# A minibinder interface on a Pseudomonas thioredoxin family protein

The starting design was a minibinder of 68 residues that lay against a Pseudomonas thioredoxin family protein, mainly through its first helix and first strand. Every structure and effect reported here was predicted by computation, not measured.

Target sequence: MGIASMTYSDLEDYEAQLKKYAAAIVLFTHPDCPGCVGLDERFETIAKQYAGPVTALIVNTDRNPRVPSVSGTPATLVYQFGKVQEQLVGRPLDADAFFSDLFEDYSSREITAPV

Starting binder sequence: LSARYRRRLRRVARRLLRAFRANRDARRYSNRSTVIVDDGDDTSYFRIDGGRLYFVDPDGNVELLAAQ

Predicted starting complex, target first:
């Protein structure tokens, strides 16, 4: 079970891809971003523990078109059926705890799919 | 605020308070962190800045949730 690197051709493609997931957590990174150092490793490690209803994705901003709501890296965005639920701007205070809690919060099946 | 949105805000607040209190040296963070919670109608955010955790409601009212 690997964590997928997300690629998209433009904003419309990005949004279309996210609509198919009941829950997705997207980490935005850049190779030259000091606050990003080691964060992808923590994200991947935690995401593997929650293999199931939450899709974990990594976007390298060096290799993908700009998403207007993401002004810098690192950033963590949570979507449910393509609708943004929350966004962390910047490096989390404690990455392991933050990601573990985040995946736990959105692994619940209480949030219903749109009818 | 809808009941669903208030529940989501409480979940996020509890999560951030737990993480904030577990990190005894939050003042050492050189980066500010912001968690934005948006339901399409209202936007709230939580901000970690200078060893303090703030909540800002949709009207712009600021509440200090924790400090170190």

The binder's strand paired with a target strand through backbone hydrogen bonds, from T34 to target V89 and from I36 to target Q87, while V35 rested against target E86 and L88. Along the binder's helix, R8 hydrogen-bonded to target Q85, and salt bridges joined R11 to target D105, R15 to target E86 and D105, and R18 to target D101. Binder residues N23, Y29 and I48 gathered around L93 in a target loop.

Each trial altered the best binder so far, called the template.

## The helix and the paired strand

Trial 1 combined R15K with I36L, and predicted binding was greatly reduced. The complex could not be modelled reliably, so the new contacts were unknown. Lysine keeps the charge of arginine but lacks its broad guanidinium group, and may have been unable to bridge target E86 and D105 together. Its effect could not be separated from that of the leucine in the strand.

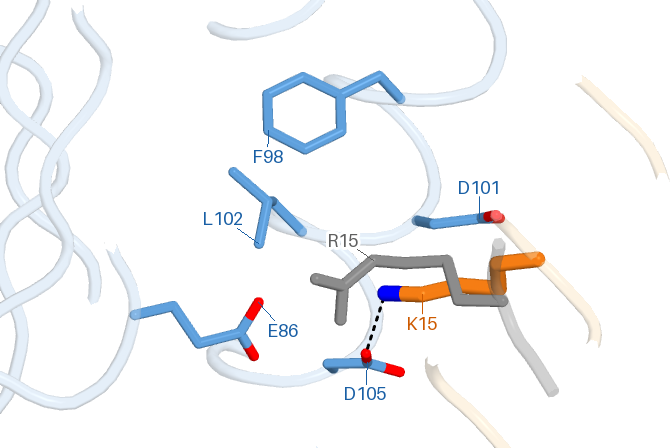
R15K near target E86, D101, L102 and D105, with the old side chain in gray, the new one in orange and target residues in blue. Throughout, dashed lines are the polar contacts of just the one model drawn; the text goes by what most predictions agree on, which may be fewer bonds.

In trial 2, V35I left predicted binding unchanged. The larger strand residue met target E86 and L88 as valine had, while binder N23 lost its contact with target L93.

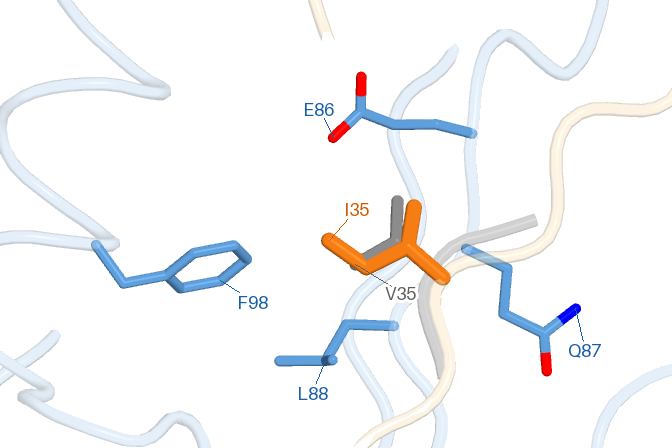
V35I beside target E86, Q87, L88 and F98.

Trial 3, A22R, brought a predicted gain. Alanine at this helix position had made no lasting contact, whereas arginine formed a salt bridge with target D101. Its length and positive charge probably suited the acidic target helix, and the variant became the template.

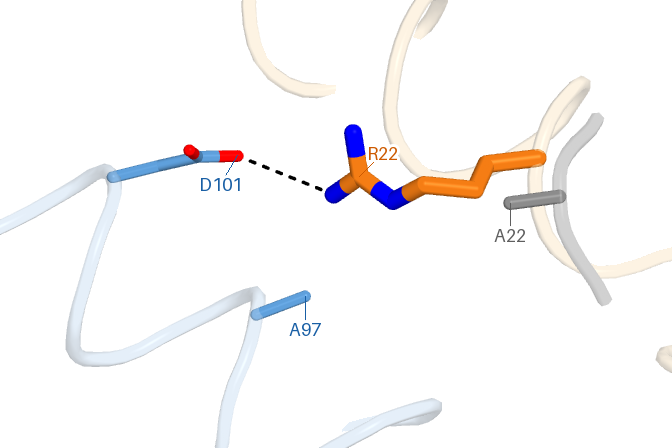
A22R with target A97 and D101.

Trial 4 made two helix changes, R11Y and R22N, and predicted binding was reduced. In the template, R11 lay against the similarly charged target R109; tyrosine only grazed target D105. Asparagine at 22 gave up the bridge to target D101. Removing positive charge opposite an acidic surface may have outweighed any relief of repulsion, though neither change was tested alone.

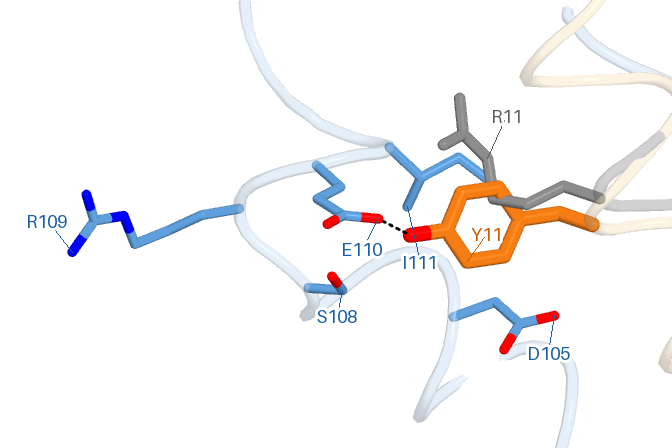
R11Y among target D105, R109 and E110.

## Side chains facing target Q87, L88 and D101

Predicted binding was unchanged by I36F in trial 5. Phenylalanine kept the backbone bond to target Q87 and the contact with V89, but no longer packed against Q87. The bridge from binder R22 to target D101 also disappeared, suggesting that this one contact did not fully explain the value of R22.

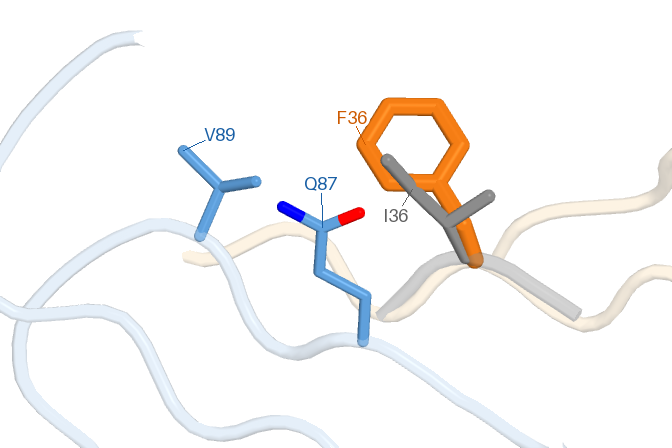
I36F next to target Q87 and V89.

Trial 6 placed R18Y in the helix, with neither a predicted gain nor a loss. R18 only brushed target D101 in this template, as did tyrosine, so there was probably little to lose. Elsewhere, binder R11 gained a bridge to target D105, and binder S33 lost its hydrogen bond to the backbone of target R91.

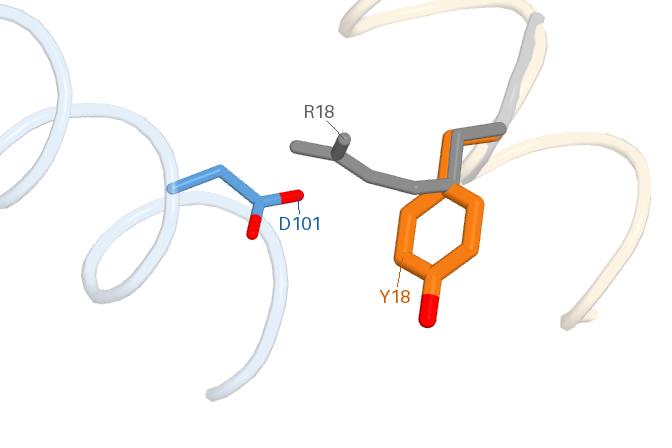
R18Y opposite target D101.

With I36N, in trial 7, predicted binding held level. Asparagine retained the backbone pairing and exchanged the packing against target Q87 and V89 for another hydrogen bond to Q87. The position appeared to depend more on its backbone than on a hydrophobic side chain.

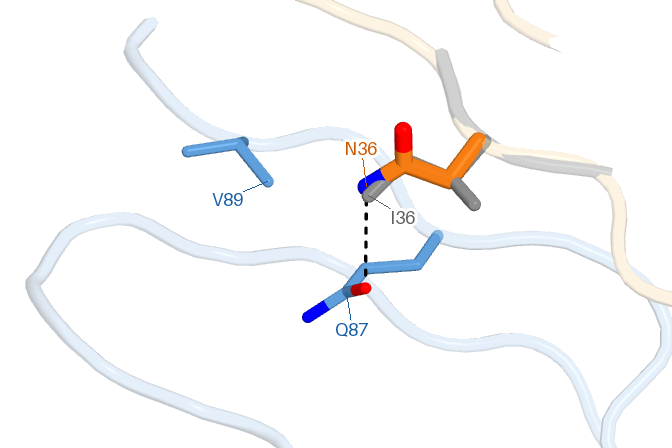
I36N alongside target Q87 and V89.

V35L made no appreciable difference to predicted binding in trial 8. Leucine covered target E86 and L88 as valine had, although binder S33 lost its bond to target R91. Extra aliphatic bulk seemed to offer nothing here.

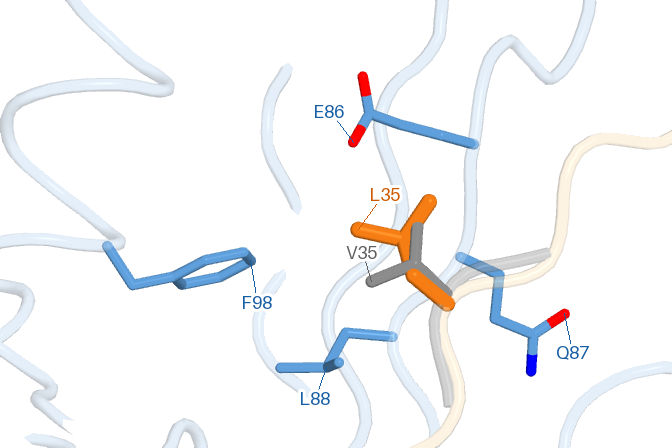
V35L with target E86, Q87, L88 and F98.

Trial 9 paired R22A with I36V and produced a predicted loss. Alanine removed the bridge to target D101, while valine kept the backbone bond but ceased to pack against target Q87 and V89. Reversal of the helpful A22R change was the likelier cause, although valine may have contributed.

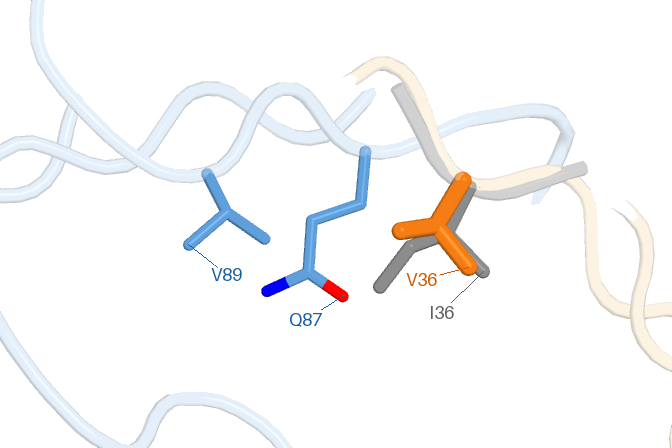
I36V beside target Q87 and V89.

## Around the target's loop and helix

In trial 10, the loop change N23V left predicted binding where it was. Valine rested against target L93 just as asparagine had, so a more hydrophobic partner for that leucine brought no evident advantage.

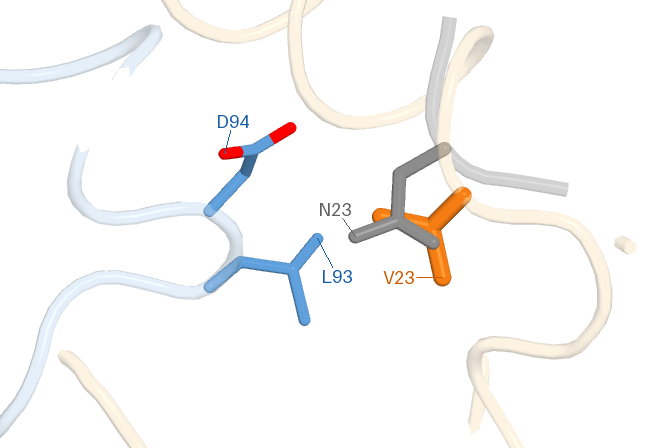
N23V near target L93 and D94.

Trial 11, R18N, also left predicted binding unchanged. The shorter, neutral side chain lost a marginal contact with target D101, supporting the view that R18 contributed little in this template.

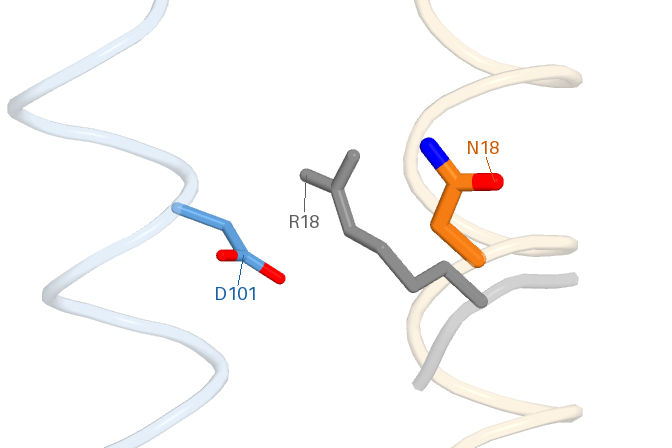
R18N with target D101.

Trial 12 introduced A19R in the helix and D38R in the strand, and predicted binding improved. Where alanine had made no stable contact, R19 lay against target A97 and bridged to D101. D38 had only skimmed target V84 and Q85, whereas R38 hydrogen-bonded to target Q87. Binder R11 also gained a bridge to target E110, while R22 lost its bridge to D101. Both changes made the binder more positive, which plausibly suited this acidic site, but their shares could not be separated. Both were carried forward.

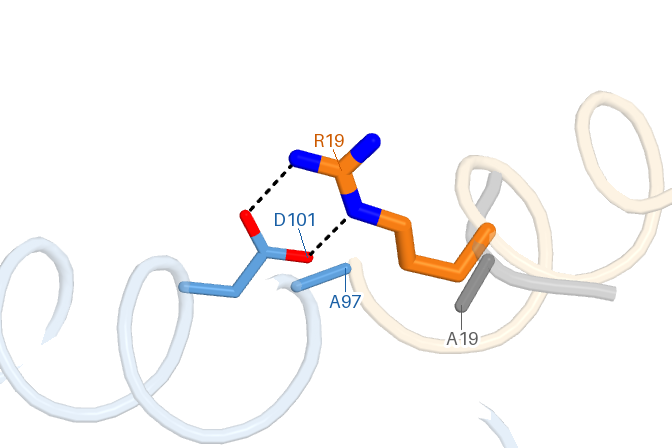
A19R facing target A97 and D101.

A further predicted gain followed from R19I in trial 13. Isoleucine gave up the bridge to target D101, kept the contact with A97 and reached F98. Binder N23 gained packing and a hydrogen bond with target D94, while R8 stopped packing against target Q85. The comparison suggested that position 19 was better used to cover a hydrophobic patch than to pair with a charge. This variant became the template.

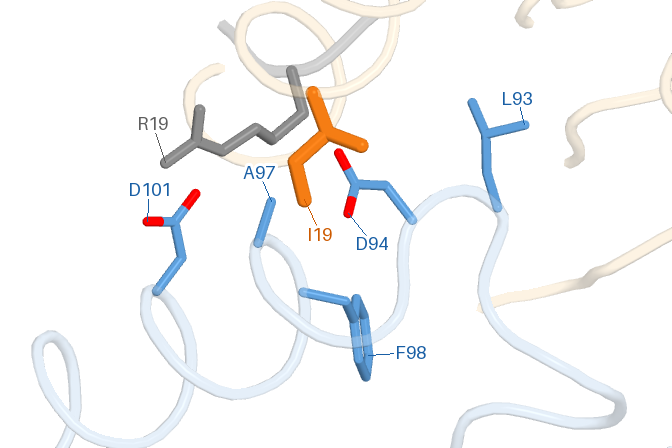
R19I among target D94, A97, F98 and D101.

## The strand edge and the flanking helix

Trial 14 applied I36F to the new template, and predicted binding was unchanged. Here isoleucine made only the backbone bond to target Q87. Phenylalanine added contact with target V89, and binder R38 gained a hydrogen bond to Q87, but these additions yielded no apparent benefit.

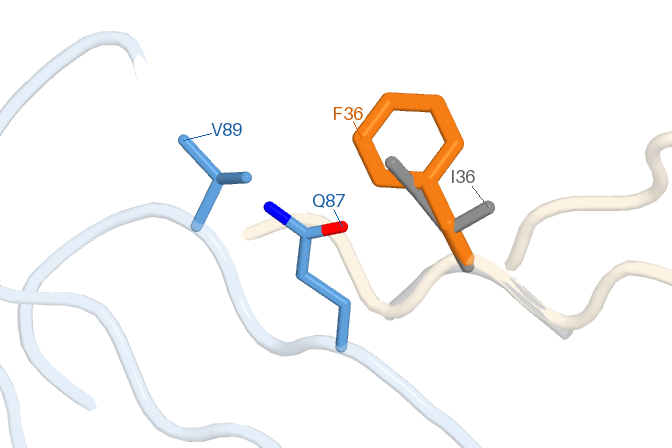
I36F with target Q87 and V89.

Trial 15 made the strand change S33Y, which reduced predicted binding. Serine had lightly touched target L88, V89 and R91, whereas tyrosine packed against L88, P92 and L93. The added contacts did not explain the loss, though the ring may have crowded the junction of the target's strand and loop.

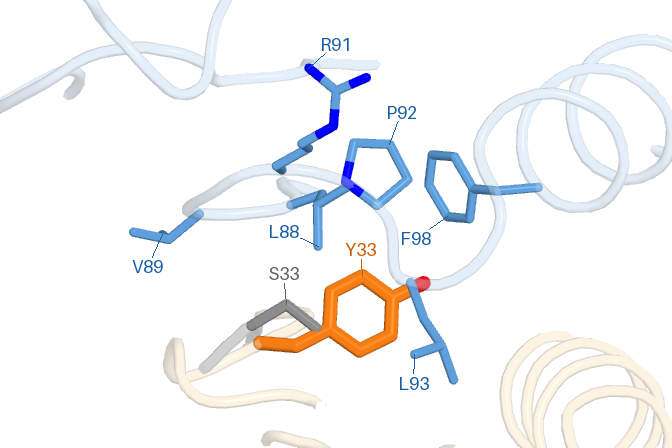
S33Y amid target L88, V89, R91, P92 and L93.

T34S, in trial 16, had no clear effect on predicted binding. The backbone hydrogen bond to target V89 persisted, as expected for a contact that does not involve threonine's methyl group. Binder N31 gained a hydrogen bond to the backbone of target R91.

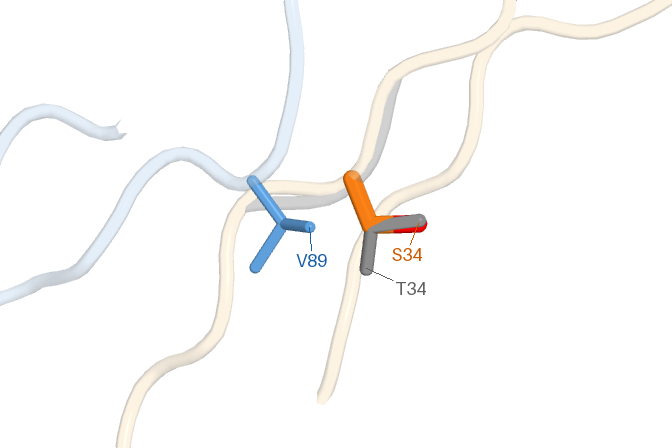
T34S next to target V89.

In trial 17, R11P resulted in a predicted loss. Arginine had lain against target D105, while proline made only glancing contact with D105 and R109. New strand contacts, from I36 to target Q87 and from R38 to target V84 and Q85, did not compensate. Proline removed a positive charge and, lacking a backbone amide hydrogen, may also have disturbed the helix.

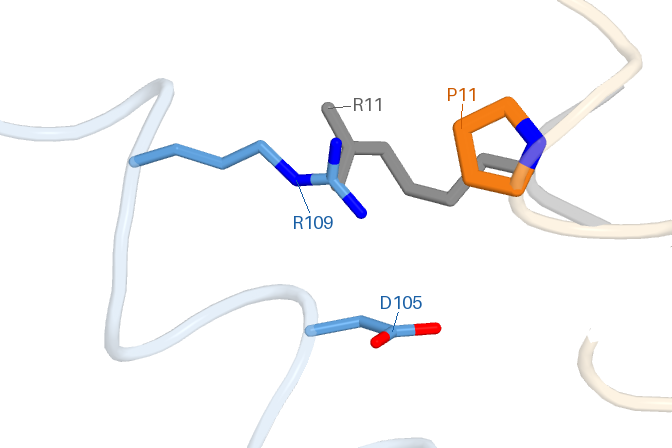
R11P near target D105 and R109.

## The interface as a whole

The best design was that of trial 13. It carried A19I, A22R and D38R relative to the start, its predicted binding was greatly improved, and its interface was modelled with confidence.

Final binder sequence: LSARYRRRLRRVARRLLRIFRRNRDARRYSNRSTVIVRDGDDTSYFRIDGGRLYFVDPDGNVELLAAQ

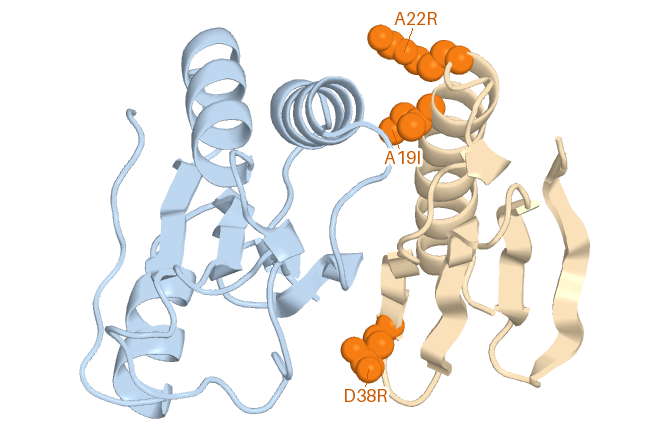
The whole final complex, with the target in pale blue, the binder in pale orange and side chains that differ from the start as orange spheres.

The predictions favored a binder that paired one strand with target Q87 and V89 and laid a positively charged helix beside it. Binder positions 34 and 36 supplied the backbone pairing and accepted other side chains: serine at 34, and phenylalanine or asparagine at 36. Valine, isoleucine and leucine served about equally at 35, against target E86 and L88, while N23, Y29 and I48 covered target L93.

On the helix, the predictions favored hydrophobic isoleucine at 19, which joined binder L16 against target F98. They also favored arginine at 22, although it finally rested on target A97 instead of bridging to D101. R15 linked target E86 and D105 and appeared worth keeping, as did R38 in the strand, but the evidence for each came from a double change. Position 18 tolerated neutral replacements. The changes to avoid, on these predictions, were a bulky ring at 33, proline at 11 and, less certainly, removal of the arginines at 11, 15 and 22.